The target is a GIY-YIG nuclease family protein from Rhodobacterales.

Target sequence: MAIDRRAARAAWKQRDEIWTIYAARTGGQVWVGVTRDVEAIRNRLSFTLRMQDCRTKGMQAAWDGNLEIEALEELDPTLSPMARRDTAQERRDHWCETLGATAIEA

Starting nanobody, numbered sequentially along the chain: EVQLVESGGGLVQTGGSLRLSCTASGSTSSILDAGWYRQVPGTQYELVAGINSNDITAYEDSVKGRFTISRDNAKNTLYLQMNSLKPEDTGMYYCAGDFPGEDALSWGQGTQVTVSS

This is the structural model for those sequences.
């Protein structure tokens, strides 16, 4: 089945936003970030690591050929946009402290 | 919003050549890392060739020696030269690019490559 990239891109832009706090693990180290699409983040990190050009602080140097992405927490989708942004920062920082992880700013 | 537009696909006989192009528009920044993916219907996307911001390249084993990825930063354009094409190379080819300030890869619409035996 061929993928219609135009339709897929439009659906991505219009989908319900379910923000997820995620952990990325490689080389025995952990990073925590926020994303609207865990598979998109997996794809971007995997691609840039494979190309030796990952810009997440410290991740390229730590990369051991494996990348594990884990969804840690989905944010309440009924939050207002402002509350969701504030909650995302708070939850990311909480998970960074809990896991001893580096925060991903993007 | 960054948009990638592919061109150059088509029907070609086994042993033939095609050159795919992918031009970025809607961005003030040069593409950082870029690549070509392909998909045979019912399968996962596979990275065929990639090029990073320092022009270091990587290729899938089945295309090494036959395909060459390159780019022209002045034109914000990515190329895939495909030589010695085989029926197994048939598929939808997509370019993908990593741009500063984007939280996901940008993808093109795809261009069909069909290699007849």

Every structure and outcome here is a computed prediction, and none is a laboratory measurement.

## Candidate 1: D33N and I51Y

The predicted binding call for D33N with I51Y is a loss relative to the template, the best design so far, which here is the starting nanobody. In CDR1, Asp33 forms a salt bridge with target Arg55 but sits near the like-charged target Asp53. Asn33 gives up the bridge and hydrogen-bonds to that aspartate. Binder position 51 only grazes target Met51 either way, and neither change can be blamed alone.

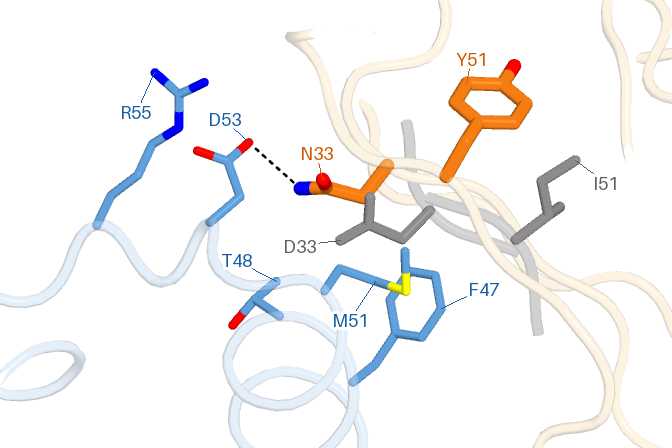
D33N and I51Y near target Phe47, Met51, Asp53 and Arg55, with old side chains gray, new ones orange and target residues blue. In every panel, a dashed line is a polar contact in that particular model; the description keeps to bonds found in a majority of the models.

## Candidate 2: A104D

If you make A104D, predicted binding goes down. Ala104 in CDR3 brushes target Ala40 and Arg44. Asp104 rests against Ala40 without finding a charged partner, and the neighboring binder Asp103 loses its salt bridge to target Arg36, which may explain the cost.

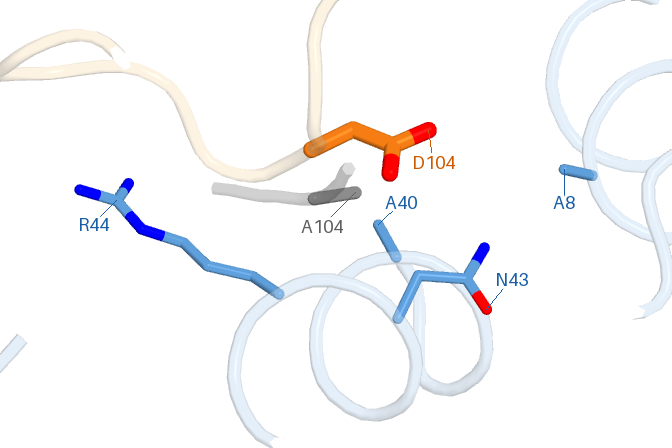
A104D with target Ala40, Asn43 and Arg44.

## Candidate 3: N52R and S53N

The N52R and S53N changes together are predicted to hurt binding badly. In the template's CDR2, Asn52 hydrogen-bonds to the backbone of target Met51, and Ser53 to target Asp53 and Arg55. The variant cannot be placed reliably on the target, so we have no new contacts to read.

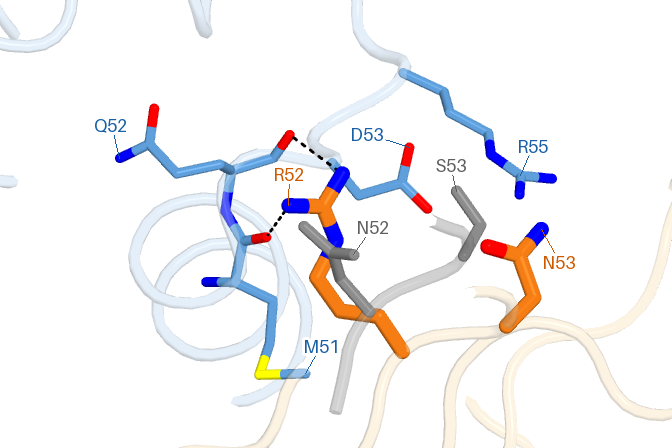
N52R and S53N with target Met51, Gln52, Asp53 and Arg55.

## Candidate 4: F99L and L105N

Engineered into the template, F99L and L105N greatly loosen predicted binding, leaving no trustworthy pose. Both lie in CDR3. Phe99 has no consistent target contact, whereas Leu105 lies against target Asn43, Arg44 and Phe47. A polar asparagine probably suits that patch poorly, although this pair cannot separate the effects.

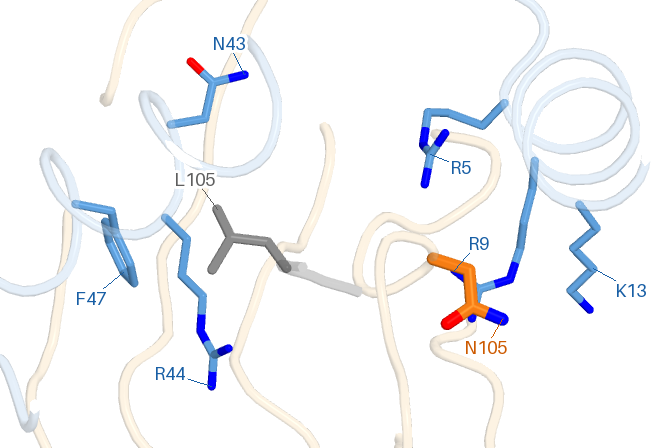
L105N, laid onto the earlier design's pose, with target Asn43, Arg44 and Phe47.

## Candidate 5: D33A

Variant D33A shows a gain in predicted affinity. Ala33 keeps the contacts with target Phe47 and Asp53, and binder Asp98 now touches target Thr48. Removing the repulsion from target Asp53 plausibly outweighs losing the Arg55 salt bridge. Asparagine also removed that charge, but it is larger and came with I51Y. D33A joins the template.

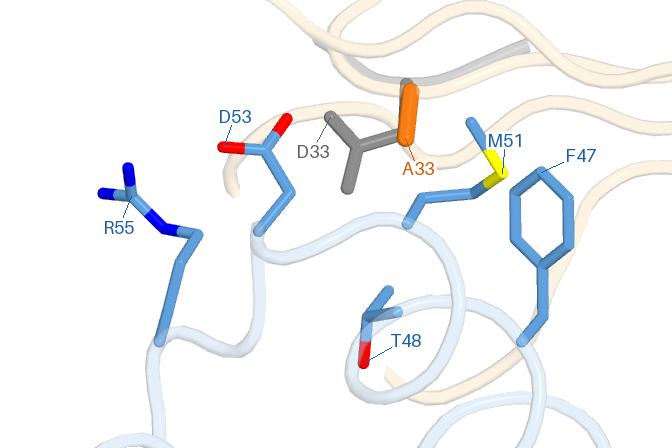
D33A with target Phe47, Asp53 and Arg55.

## Candidate 6: L105V

Here L105V sharply lowers predicted binding, and the pose becomes uncertain. Valine is still hydrophobic, but it is shorter and branches next to the backbone. It may be unable to span target Asn43, Arg44 and Phe47 as leucine does.

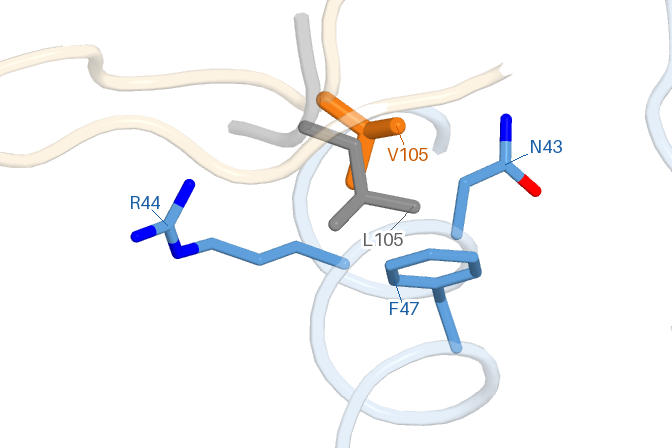
L105V with target Asn43, Arg44 and Phe47.

## Candidate 7: S53N

The predicted call for S53N is essentially no change. Binder Ser53 hydrogen-bonds to target Asp53, while Asn53 makes no lasting contact. Binder Ile56 picks up target Gln52, but binder Asp103 loses its bridge to target Arg36. These contacts do not explain the even result, and the template keeps serine.

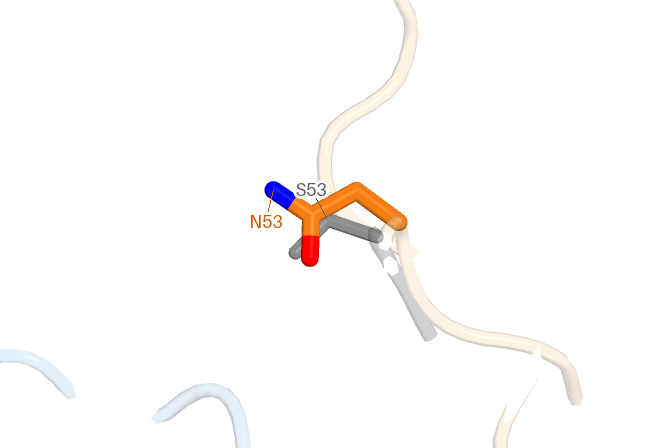
S53N, with the old binder laid onto the new pose and no target residue near enough to draw.

## Candidate 8: L32R and D103E

Make L32R and D103E, and predicted binding goes up. In CDR1, Arg32 lies against target Arg55 as leucine did, despite the nearby positive charges of that residue and target Arg44. In CDR3, Glu103 keeps a backbone hydrogen bond to Arg44 but loses the Arg36 bridge. Binder Ser53 gains a hydrogen bond to Arg55, yet the contacts offer no clear reason for the gain. Both changes enter the template, with the credit unresolved.

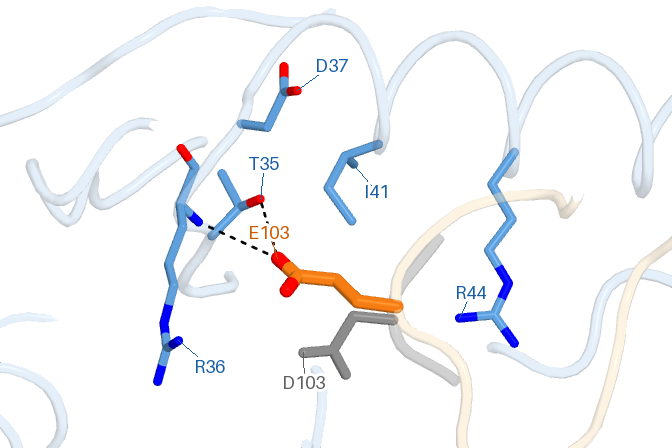
D103E with target Thr35, Arg36, Ile41 and Arg44.

## Candidate 9: L105I

The L105I change is expected to hurt binding severely. Ile105 still meets target Arg44 and Phe47 but misses Asn43. In the binder, Leu47 shifts from target Phe47 to Met51, and Ala58 loses Met51. Isoleucine is the same size as leucine, so shape appears to matter here.

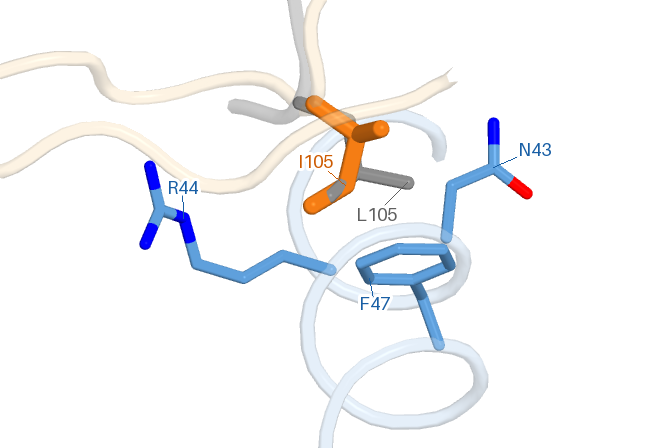
L105I with target Asn43, Arg44 and Phe47.

## Candidate 10: N52R and A58K

Introduced together, N52R and A58K loosen predicted binding. Arg52 trades the hydrogen bond to target Met51's backbone for one to Gln52's. Lys58, also in CDR2, keeps alanine's Met51 contact and adds a hydrogen bond to Gln52. Meanwhile, binder Ala33 loses target Met51 and Asp53, and binder Ser53 loses its backbone bond to that aspartate. The new bonds seem not to repay those losses.

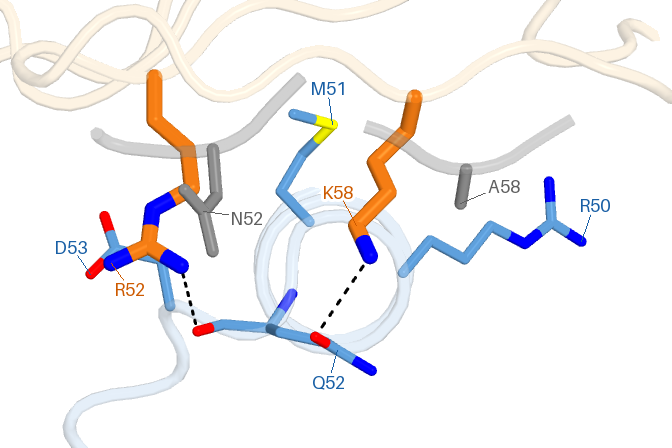
N52R and A58K with target Arg50, Met51, Gln52 and Asp53.

## Candidate 11: A33V

Variant A33V shows about the same predicted affinity. Val33 adds target Thr48 to alanine's contacts with Phe47, Met51 and Asp53. Binder Arg32 gains a salt bridge to target Asp53, binder Asp98 switches from target Arg44 to Arg55, and binder Ser53 loses its bond to Arg55. These trades may cancel, and alanine stays.

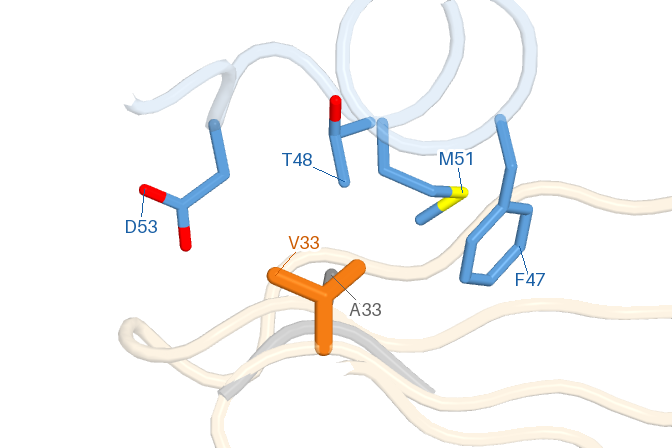
A33V with target Phe47, Thr48, Met51 and Asp53.

## Candidate 12: A58K

Here A58K alone keeps predicted binding roughly steady, and it is not adopted. Lys58 extends alanine's contact with target Met51 to Arg50 and Gln52. That tolerance points toward N52R as the liability in candidate 10.

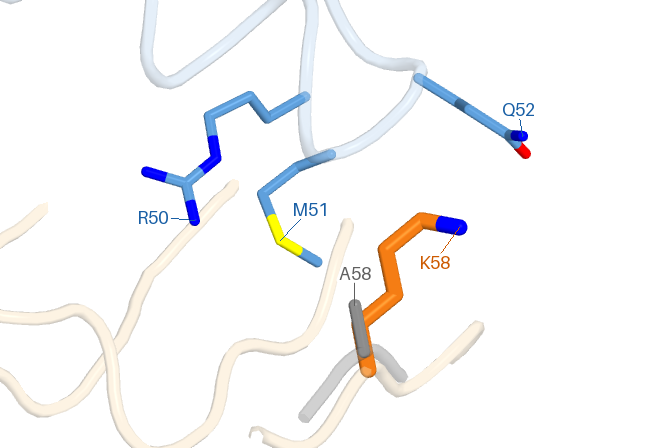
A58K with target Arg50, Met51 and Gln52.

## Candidate 13: I51L and D98W

The predicted call for I51L with D98W is a large loss. Binder position 51 remains at the fringe of target Met51. In CDR3, Trp98 touches target Arg44, Thr48 and Arg55 but cannot form aspartate's salt bridge to Arg44, and binder Ala33 loses target Met51 and Asp53. Lost charge and added bulk are likely causes, though I51L may contribute.

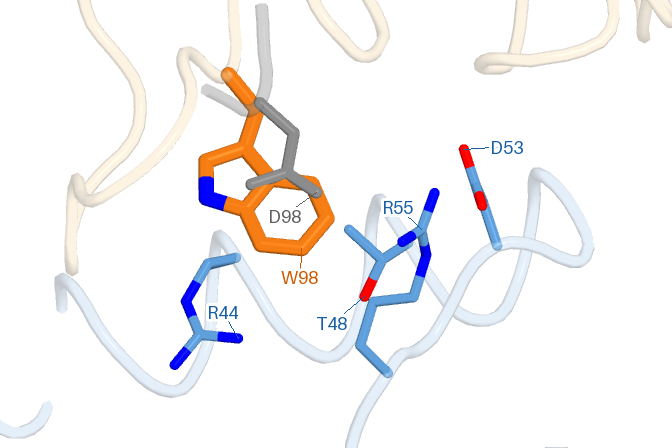
D98W with target Arg44, Thr48, Asp53 and Arg55.

## Candidate 14: N52Y

With N52Y, predicted binding drops steeply and no dependable pose emerges. Binder Asn52 fits against target Met51 and Asp53 while bonding to the Met51 backbone. A bulky aromatic ring probably cannot reproduce that close polar fit.

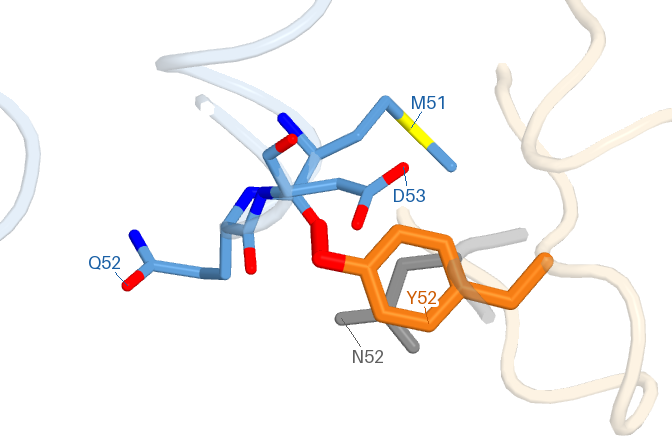
N52Y with target Met51, Gln52 and Asp53.

## Candidate 15: L105D

The L105D change does heavy damage to predicted binding, and the binder's placement is again uncertain. You might expect aspartate to pair with target Arg44, but it removes the nonpolar surface that leucine offers to target Phe47. As with the other replacements, leucine's particular fit seems to be what is missing.

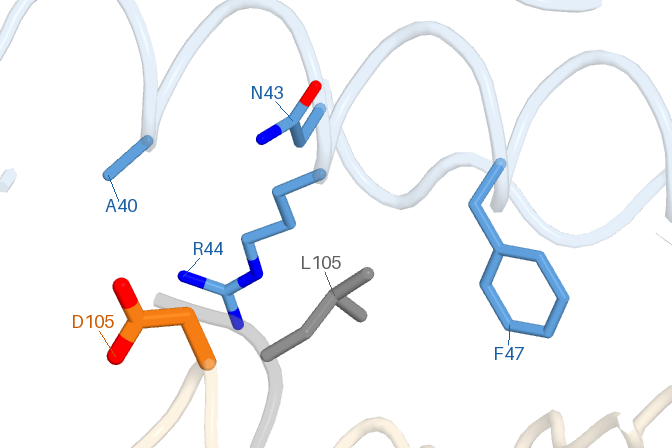
L105D, laid onto the earlier design's pose, with target Ala40, Asn43, Arg44 and Phe47.

## Candidate 16: N52R

Placed in the template alone, N52R loosens predicted binding. Arg52 again bonds to the backbone of target Gln52 instead of Met51. Target Asp53 loses its contacts with binder positions 33, 52 and 53, suggesting that the long side chain disturbs its neighbors' grip.

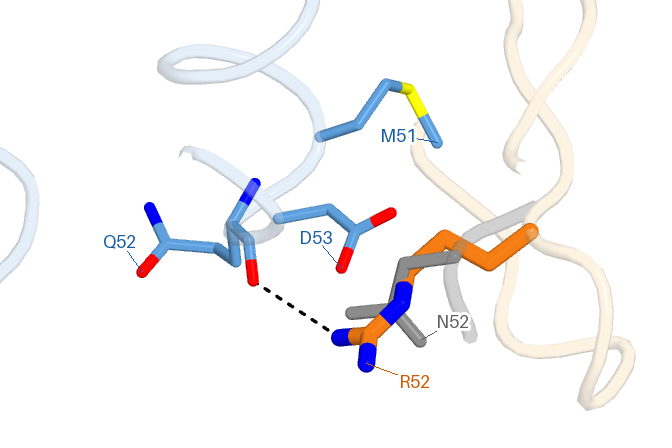
N52R with target Met51, Gln52 and Asp53.

## Candidate 17: D98T

Variant D98T shows a large loss in predicted affinity. Thr98 touches target Arg44 and Phe47, but the salt bridge to Arg44 and the contact with Thr48 are gone. Threonine is small, so missing negative charge is the simplest explanation shared with the tryptophan variant.

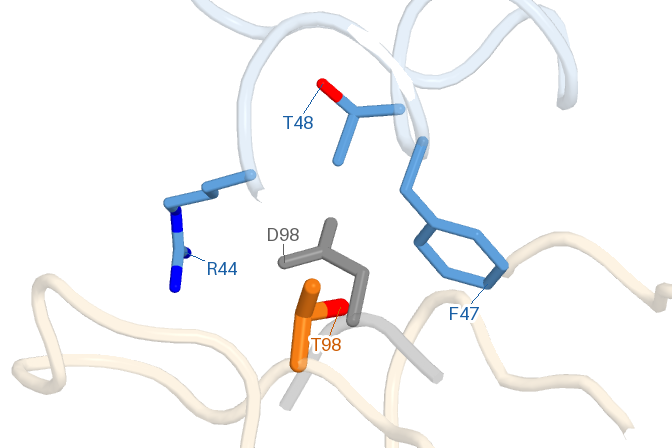
D98T with target Arg44, Phe47 and Thr48.

## Candidate 18: S53R

Here S53R raises predicted binding. Binder Arg53 keeps the backbone hydrogen bond to target Asp53 and replaces serine's other hydrogen bonds with packing and a salt bridge to that aspartate. Binder Arg32 bridges to it too, while binder Asp98 and Glu102 move from target Arg44 to Arg55. Better charge pairing probably underlies the gain, and S53R joins the template.

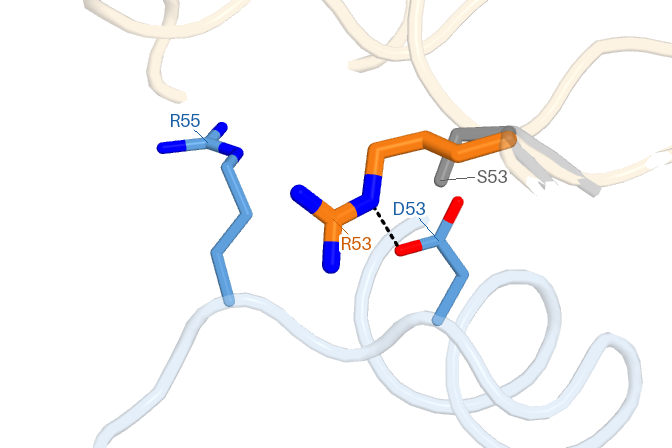
S53R with target Asp53 and Arg55.

## What this target wants

The best design carries L32R, D33A, S53R and D103E. It has a confidently modelled interface and is predicted to bind far better than the start.

Final sequence: EVQLVESGGGLVQTGGSLRLSCTASGSTSSIRAAGWYRQVPGTQYELVAGINRNDITAYEDSVKGRFTISRDNAKNTLYLQMNSLKPEDTGMYYCAGDFPGEEALSWGQGTQVTVSS

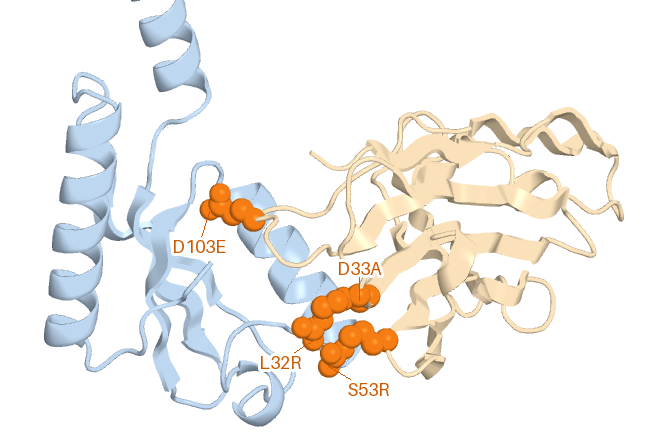
The final complex, with the target pale blue, the binder pale orange and side chains that differ from the start as orange spheres.

The predictions favor a nonpolar core around target Phe47 and Met51. Binder Leu105, Ala33 and the framework residues Tyr37 and Leu47 cover Phe47, while Ala33 and Ala58 meet Met51. Position 105 needs leucine, since even valine and isoleucine fare poorly. Position 33 does well with a small nonpolar side chain, and position 58 tolerates lysine. Compact Asn52 is preferred for its hydrogen bond to the Met51 backbone.

Around that core, the predictions favor complementary charges. Binder Arg53 and Arg32 pair with target Asp53, and binder Asp98 pairs with target Arg44 or, finally, Arg55. Binder Glu103 reaches target Thr35, Ile41 and Arg44, although it and Arg32 were only introduced together. The modelled results argue against aspartate at binder positions 33 and 104, bulky residues at 52, removing the charge at 98 and replacing Leu105.